# Side-chain substitutions in a minibinder against a probable nicotinate-nucleotide adenylyltransferase

The target is a probable nicotinate-nucleotide adenylyltransferase from a Xanthomonadales bacterium: MILVLAPSPLDHSTVASARVLLGGSFDPIHHGHLRAALEAAEALMVARVDLLPAGQPALRSPLAASNHARLAMLQLAVADEARLGVDARELQRPGQTFTIDTLQSLRQEAGPKAPLIFLLGADAFSRLEQWQRWQLLTRTAHLLVLSRPGQTLSPPSHPLFLAQRLSEPLDLLRRPFGHWSALEITPLAISATDLRQRCRQGQSLRYLVPDAVWDYIQAQQLYRATSLSQD

The starting design is a helical minibinder of 85 residues: MDEDFRGLSEEEQLFLLWARDIIDDAFDYPDDYLAGGAFEKLVAIYRMAASPYSPKLRRIVERDIRRLQRFMREVAASPEYRRRQ

Backbone model:
Amino acid sequence: MILVLAPSPLDHSTVASARVLLGGSFDPIHHGHLRAALEAAEALMVARVDLLPAGQPALRSPLAASNHARLAMLQLAVADEARLGVDARELQRPGQTFTIDTLQSLRQEAGPKAPLIFLLGADAFSRLEQWQRWQLLTRTAHLLVLSRPGQTLSPPSHPLFLAQRLSEPLDLLRRPFGHWSALEITPLAISATDLRQRCRQGQSLRYLVPDAVWDYIQAQQLYRATSLSQD
Amino acid sequence: MDEDFRGLSEEEQLFLLWARDIIDDAFDYPDDYLAGGAFEKLVAIYRMAASPYSPKLRRIVERDIRRLQRFMREVAASPEYRRRQ
């Protein structure tokens, strides 16, 4: 089932109260992330989308750049775009963070009526059932799945989750939580893993990240190969 | 204490929480479910999804469906709804 909501004008105060966030490691932030966040802001007609940098994982490989460096790069990346911001709350908490805990913190701050939308890529969406307490996500917020044109979505198969789908992303703003939708975005073939490898090989990130981010990476010597293992 | 949750397994309790969030949405926004056969599809999904569970959970689901069906008929017949069409 896909709901098609009755058309009505969106209330300006409801749109203004909405919180929309894109989670990620941002190691480093790149134009793929920035295009996705900006296109989501445009499709939702919201004033701001916040980038939400993840804390260091406890049970996986550590992130290559420190929390300080990732935050600095994010701030540089969004400095000239008023529709993008940064929410650093996961970096300010001790220990491992889970997305559901972050969304519950945001819900507490925003109150019961403000729309709360969590943006995620289609690949992350296909693994949603592996997330801690994933069943509680749509009891707290909406999900908006960012996909490439023609990409097949792989949602959780649970019938009640499938019943929460809305046909139009903009309609998520008519509820505080409880639904999900999908948005096609401009596909940029940029991955942080490839960018880190380019840095290890002495290659430039020019035109793959904002100039200020590339300048920061060079000045801080991030993602460099180690001299001890240069066989 | 909610008597409906007493005696349900953990999986059944999660199902009932989820189902009630969707039912509450239909009560809060009935026009959206009256359009395009969405309400009939929702009822079918609830019955199908509940069918492998306990008799207690299935009875709760049927009771909630009947309550929602009565409400939807009242909304569809109301002058307020017809004015919004």
């Amino acid at each position: 089932m896909i709901l098609v909501l009755a058309p009505s004008p969106l209330d300006h105060s409801t749109v203004a109260s909405a919180r929309v966030l894109l989670g990620g490691s941002f190691d480093p932030i790149h134009h793929g992330h920035l295009r996705a966040a900006l296109e989501a802001a445009e499709a939702l007609m919201v004033a701001r989308v916040d980038l939400l940098p993840a804390g260091q994982p406890a049970l996986r490989s550590p992130l290559a750049a420190s929390n300080h460096a990732r935050l600095a790069m994010l701030q540089l990346a969004v400095a000239d775009e008023a529709r993008l911001g940064v929410d650093a709350r996961e970096l300010q908490r001790p220990g491992q963070t889970f997305t559901i805990d972050t969304l519950q913190s945001l819900r507490q701050e925003a109150g019961p009526k403000a729309p709360l939308i969590f943006l995620l890529g289609a690949d992350a969406f296909s693994r949603l059932e592996q997330w801690q307490r994933w069943q509680l996500l749509t009891r707290t917020a909406h999900l908006l799945v960012l996909s490439r044109p023609g990409q097949t979505l792989s949602p959780p198969s649970h019938p009640l989750f499938l019943a929460q789908r809305l046909s139009e992303p903009l309609d998520l703003l008519r509820r505080p939580f409880g639904h999900w939708s999908a948005l096609e975005i401009t596909p940029l073939a940029i991955s942080a893993t490839d960018l880190r490898q380019r840095c290890r090989q002495g290659q430039s990130l020019r035109y793959l990240v904002p100039d200020a981010v590339w300048d920061y990476i060079q000045a801080q010597q991030l993602y460099r190969a180690t001299s001890l293992s240069q066989d | 204490m909610d008597e409906d949750f007493r005696g349900l397994s953990e999986e059944e309790q999660l199902f009932l929480l989820w189902a009630r969030d969707i039912i509450d949405d239909a009560f809060d926004y009935p026009d959206d479910y009256l359009a395009g056969g969405a309400f009939e599809k929702l009822v079918a999904i609830y019955r199908m999804a509940a069918s492998p569970y306990s008799p207690k959970l299935r009875r709760i689901v049927e009771r909630d469906i009947r309550r929602l069906q009565r409400f939807m008929r009242e909304v569809a017949a109301s002058p307020e709804y017809r004015r919004r069409q």

The binder's first helix lies against target Q135, R139 and the largely nonpolar patch from H158 to F161, which its third helix also meets. Binder residues 25 to 33 face target R175 and the target's N-terminal loop.

All structures and effects on binding described here are computational predictions, and only experiments could confirm them. Each design is made from the working design, the best so far, and compared with it.

## L14V

With L14V, the modelled interface improves. Valine, in the binder's first helix, rests against target Q135 as leucine did. Nearby, binder W18 gains contact with target R139 and trades its hydrogen bond to Q164 for one to the Q135 backbone. The smaller side chain may let the helix settle differently. V14 enters the working design.

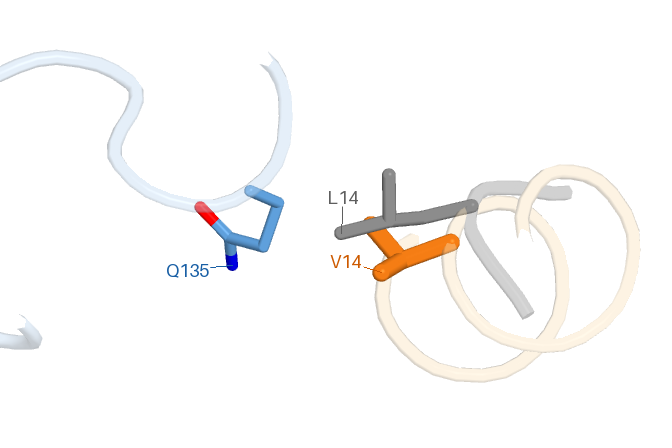
L14V beside target Q135, with the old side chain in gray, the new one in orange and the target in blue. These views use one predicted model apiece and draw its polar contacts as dashes; the discussion ignores those that don't recur across predictions.

## Y29F

The loop substitution Y29F leaves the modelled interface about the same. Either ring lies against target R175, so the tyrosine hydroxyl appears to contribute little. The working design is unchanged.

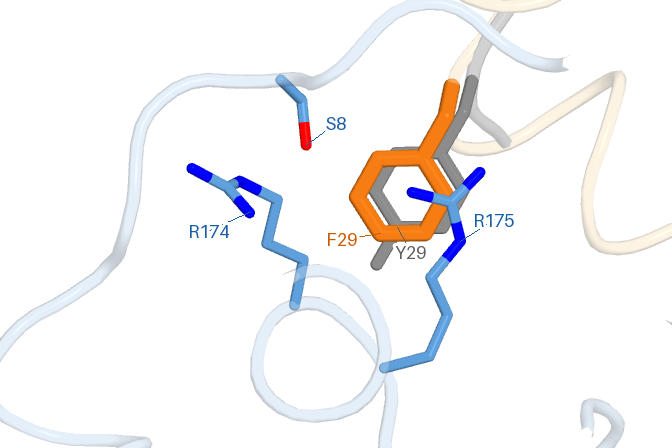
Y29F with target S8, R174 and R175.

## D32T

D32T makes the modelled interface deteriorate sharply. Aspartate, in the binder's second helix, touches target L5, hydrogen-bonds to the A6 backbone and forms a salt bridge with R175. Threonine still engages target A6 but offers R175 only a hydrogen bond. Losing the negative charge beside this arginine is a likely cause, and the substitution is dropped.

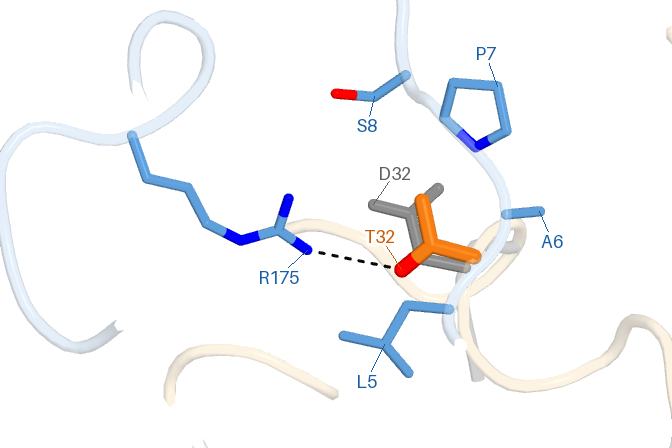
D32T with target L5 to S8 and R175.

## L17N and D25N

When L17N and D25N are made together, the modelled interface deteriorates greatly. Binder L17 lies against target R139, which the more polar asparagine only grazes. At binder position 25, a salt bridge with target R175 becomes a hydrogen bond. Either loss in the first helix could be responsible, and neither substitution is kept.

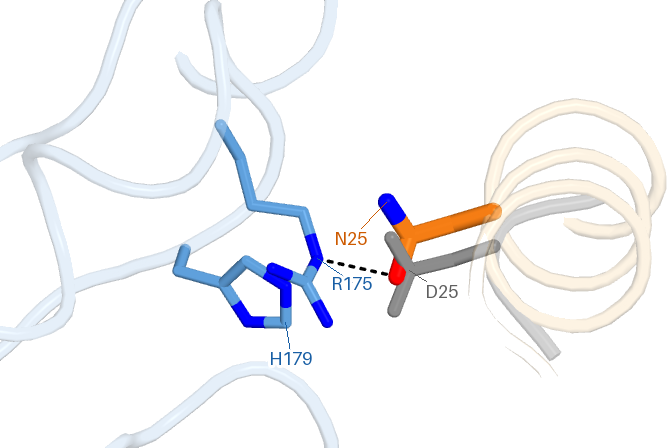
D25N with target R175 and H179.

## A49Y

The modelled interface deteriorates with A49Y. Both side chains meet target P159 from the binder's third helix, so the contacts do not explain the result, although a large ring may fit poorly here. Alanine stays.

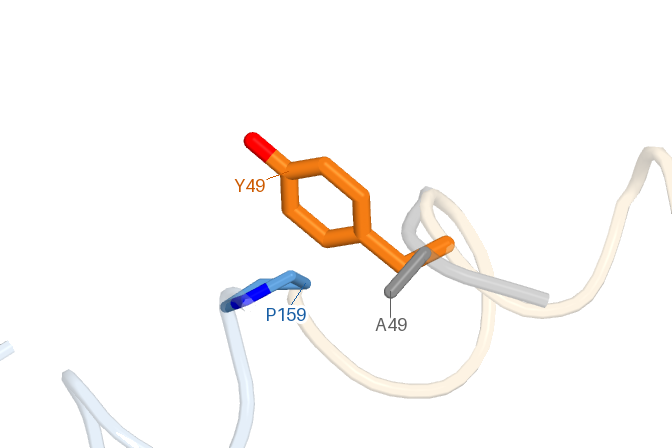
A49Y beside target P159.

## W18I, D25T and D32F

Combining W18I, D25T and D32F causes a severe deterioration, and the binder can no longer be placed reliably on the target. In the working design, W18 spans target W134, Q135, R139, H158, L160 and F161, while both aspartates pair with target R175. Shrinking the first side chain and removing both charges plausibly disturbs both regions, but the effects cannot be separated. The design is set aside.

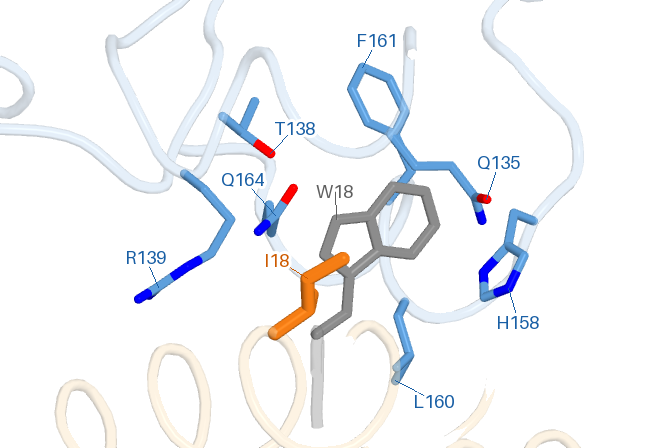
W18I among target residues including Q135, H158, L160 and F161.

## V14A, L17F and L42I

With V14A, L17F and L42I, the modelled interface deteriorates heavily. The original binder residues touch target Q135, R139 and M1, respectively, but the new complex is too uncertain for its contacts to be read. All the replacements are nonpolar, which suggests that size and shape matter at one or more of these positions. None is carried forward.

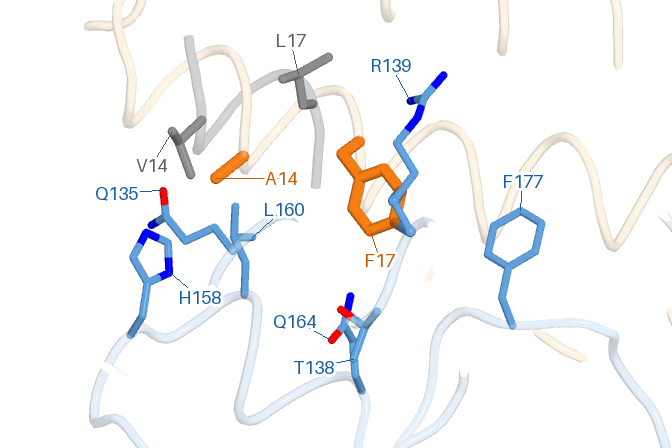
L17F and V14A with target residues including Q135, R139 and F177.

## W18M and Y29F

Pairing W18M with Y29F improves the modelled interface. Methionine keeps contact with target Q135, H158, L160 and F161, while giving up W134, R139 and the hydrogen bond to the Q135 backbone. Binder F29 stays against target R175, and binder D32 gains contact with target P7 and a salt bridge with R174.

Because Y29F alone made little difference, W18M probably drives the gain, perhaps because a flexible chain fits this patch better than a rigid ring. Both substitutions join the working design.

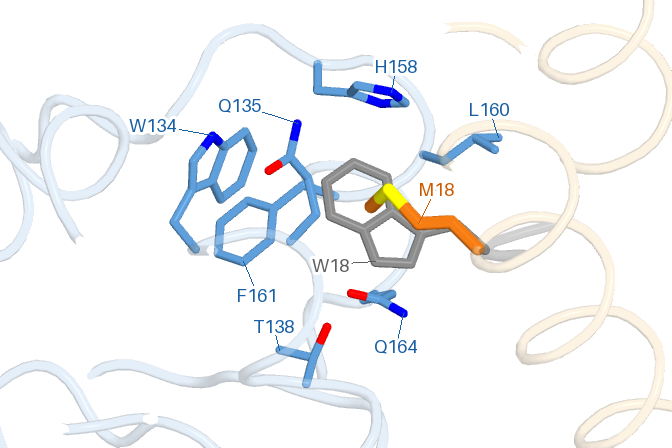
W18M among target residues including W134, Q135, H158, L160 and F161.

## D25N and G36K

D25N with G36K brings a large deterioration, leaving no dependable model of the complex. Binder D25 had formed a salt bridge with target R175 and a hydrogen bond with H179, whereas binder G36, in a loop, had no consistent partner. Removing an acid and adding a lysine may both be unfavorable near the target's arginines. The pair is discarded.

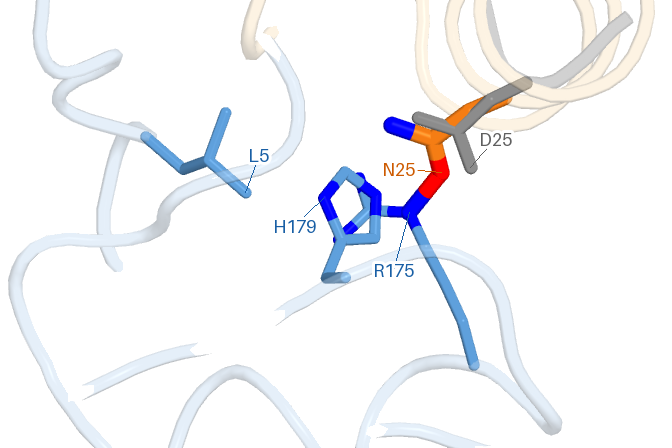
D25N with target L5, R175 and H179.

## I22S and A49W

Under I22S and A49W, the modelled interface deteriorates markedly. Binder I22, in the first helix, fits against target L160 and Q164, whereas the small, polar serine only brushes Q164. Binder W49 still meets target P159. Lost nonpolar contact may contribute, but so may the bulky ring, given the result of A49Y. The working design stands.

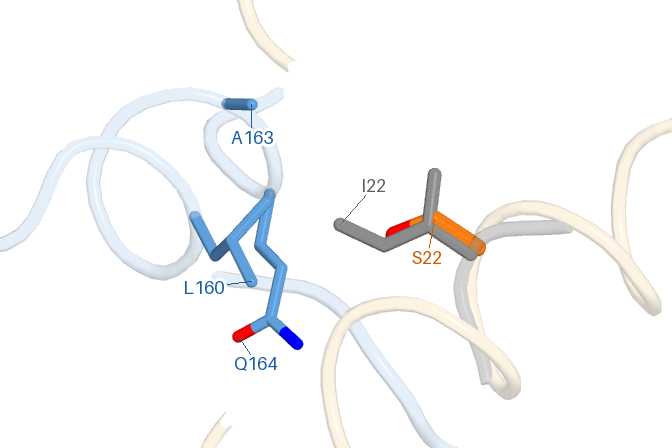
I22S with target L160, A163 and Q164.

## I22E, A38S and Y46T

The design carrying I22E, A38S and Y46T shows a deterioration of the modelled interface. Binder E22 loses target L160 and makes only glancing contacts nearby. In the binder's third helix, T46 scarcely reaches target L160, which tyrosine had covered, and position 38 remains peripheral. Poorer burial of target L160 is a plausible explanation. These substitutions are not retained.

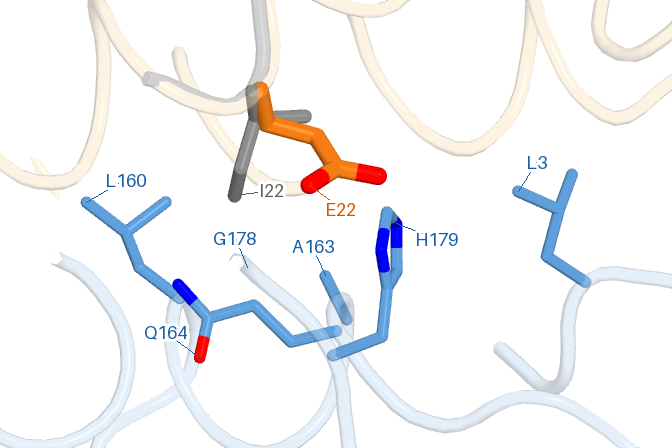
I22E with target residues including L3, L160, Q164 and H179.

## D32E, G36N and Y46F

Together, D32E, G36N and Y46F improve the modelled interface. The longer acid at binder position 32 keeps the salt bridge with target R175, though not with R174. It now lies along target A6, P7 and S8, adding a hydrogen bond to S8 and another from its own backbone to that of A6.

Binder N36 touches target V4 and hydrogen-bonds to its backbone, while binder F46 preserves the contact with target L160. Closer engagement of the target's N-terminal loop may explain the gain, although no single substitution can be credited. All three pass into the working design.

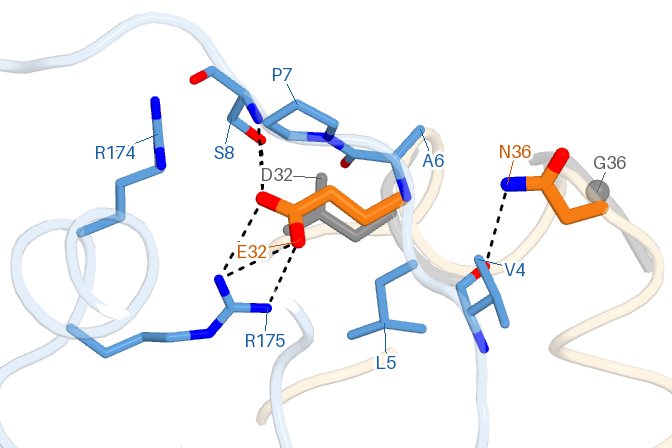
D32E and G36N with target V4 to S8, R174 and R175.

## V14H and F29W

After V14H and F29W, the modelled interface is essentially unchanged. Histidine takes over the contact with target Q135, and tryptophan reaches target S8 as well as R175. Elsewhere, binder D25 loses its hydrogen bond to target H179. Both positions seem to have room for larger side chains, but the working design keeps V14 and F29.

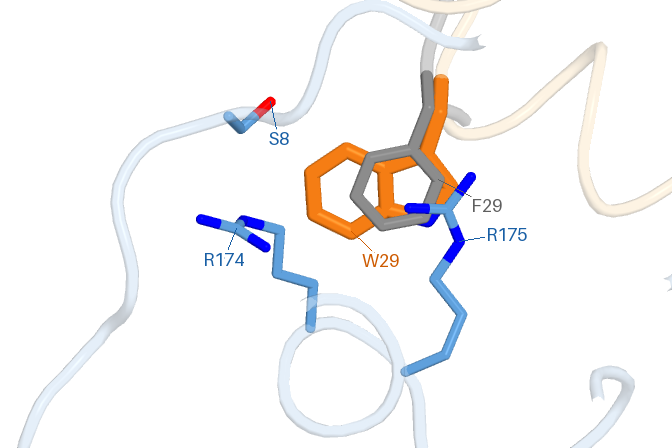
F29W with target S8, R174 and R175.

## D64L

D64L makes no appreciable difference to the modelled interface. Neither side chain keeps contact with the target from this position in the binder's fourth helix, which probably explains the tolerance. D64 remains.

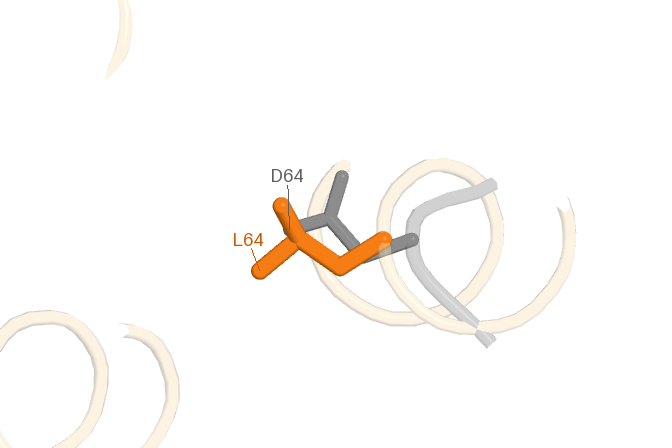
D64L, with no target residue near enough to be drawn.

## V14N and E32F

A steep deterioration of the modelled interface follows V14N and E32F. Binder N14 keeps its contact with target Q135 and adds a hydrogen bond. Binder F32 lies against target L5 and L166, abandoning the R175 salt bridge and the hydrogen bonds to A6 and S8. Binder N36 also loses its hydrogen bond to target V4. These losses, like the result of D32T, point to position 32 as the likelier cause. Neither substitution is adopted.

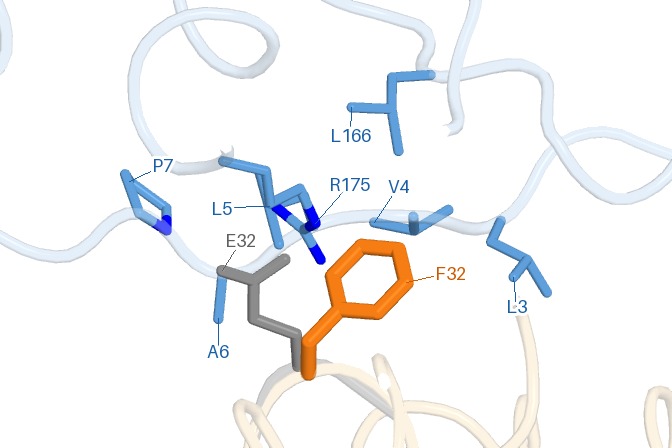
E32F with target L3 to P7, L166 and R175.

## I22Y

With I22Y, the modelled interface deteriorates. Tyrosine adds contacts with target L3 and A163 and hydrogen-bonds to the backbone of L160 and Q164. Along the same helix, however, binder M18 leaves target Q135, binder D21 no longer nestles against target R139, and binder D25 loses its hydrogen bond to target H179. The ring may win its contacts at its neighbors' expense, and isoleucine is retained.

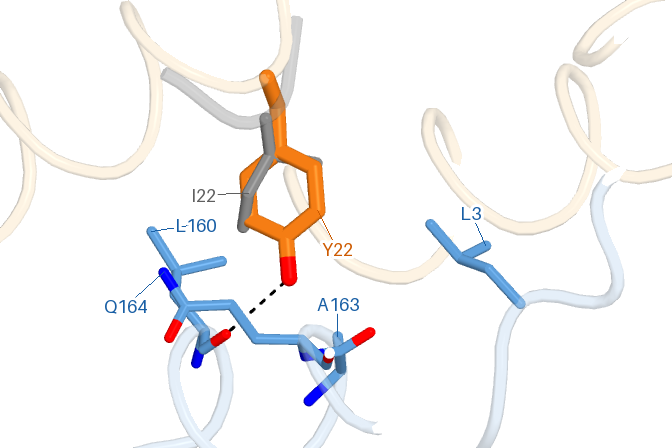
I22Y with target L3, L160, A163 and Q164.

## A19I and D21N

The modelled interface holds about level with A19I and D21N, both in the binder's first helix. Isoleucine rests on target L160, which alanine hardly reached. Asparagine gives up the salt bridge with target R139 but stays against that residue, touches F177 and hydrogen-bonds to the T138 backbone. The new contacts may offset the lost charge pair. The working design does not change.

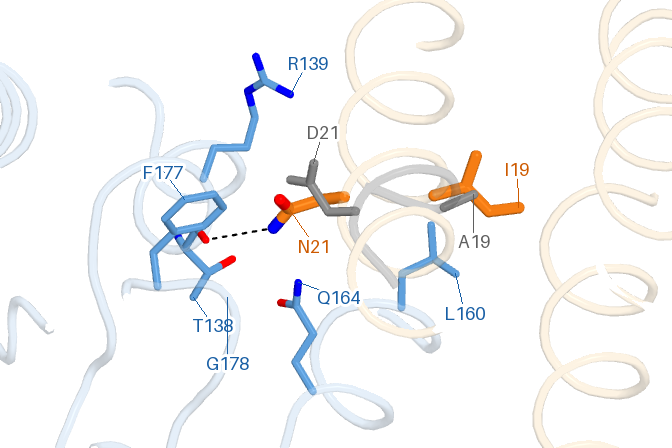
D21N and A19I with target residues including T138, R139, L160 and F177.

## L14V, W18M, Y29F, D32E, G36N and Y46F together

The best design overall carries these six substitutions. Its modelled interface is greatly improved over the start and is predicted with confidence.

Its sequence is: MDEDFRGLSEEEQVFLLMARDIIDDAFDFPDEYLANGAFEKLVAIFRMAASPYSPKLRRIVERDIRRLQRFMREVAASPEYRRRQ

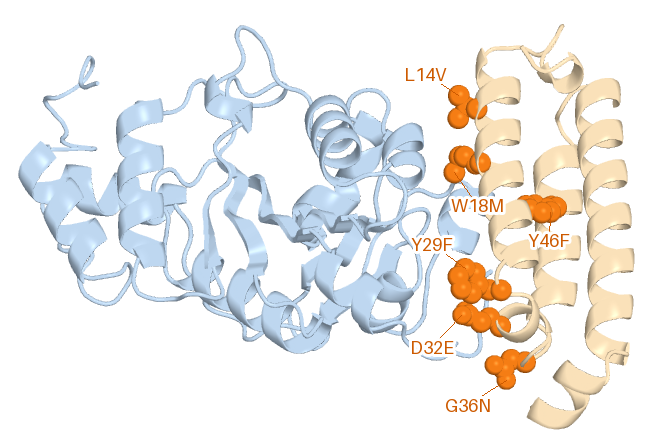
The whole final complex, with the target in pale blue, the binder in pale orange and the side chains that differ from the start as orange spheres.

## What the predictions favor

Around target H158 to F161, the predictions favor a closely fitted nonpolar surface, supplied by binder F15, M18, I22, I45, F46, M48 and A49. Methionine appears to suit position 18, isoleucine position 22 and alanine position 49. Large rings at 22 or 49 are best avoided, as probably are small polar or charged side chains at 22.

At target R175 and the N-terminal loop, the predictions favor acids and hydrogen-bonding groups, supplied by binder D25, E32 and N36. Every design that removes the acid at 25 or 32 deteriorates greatly, although only position 32 is tested alone. The salt bridge from binder D21 to target R139 appears more replaceable, at least alongside A19I.

Leucine remains the safest choice at binder position 17, against target R139. Binder position 14 favors valine over leucine beside target Q135, and position 29 accommodates each aromatic ring tried against target R175. Added contacts alone do not ensure a better prediction, so a new side chain should also leave its neighbors' fit intact.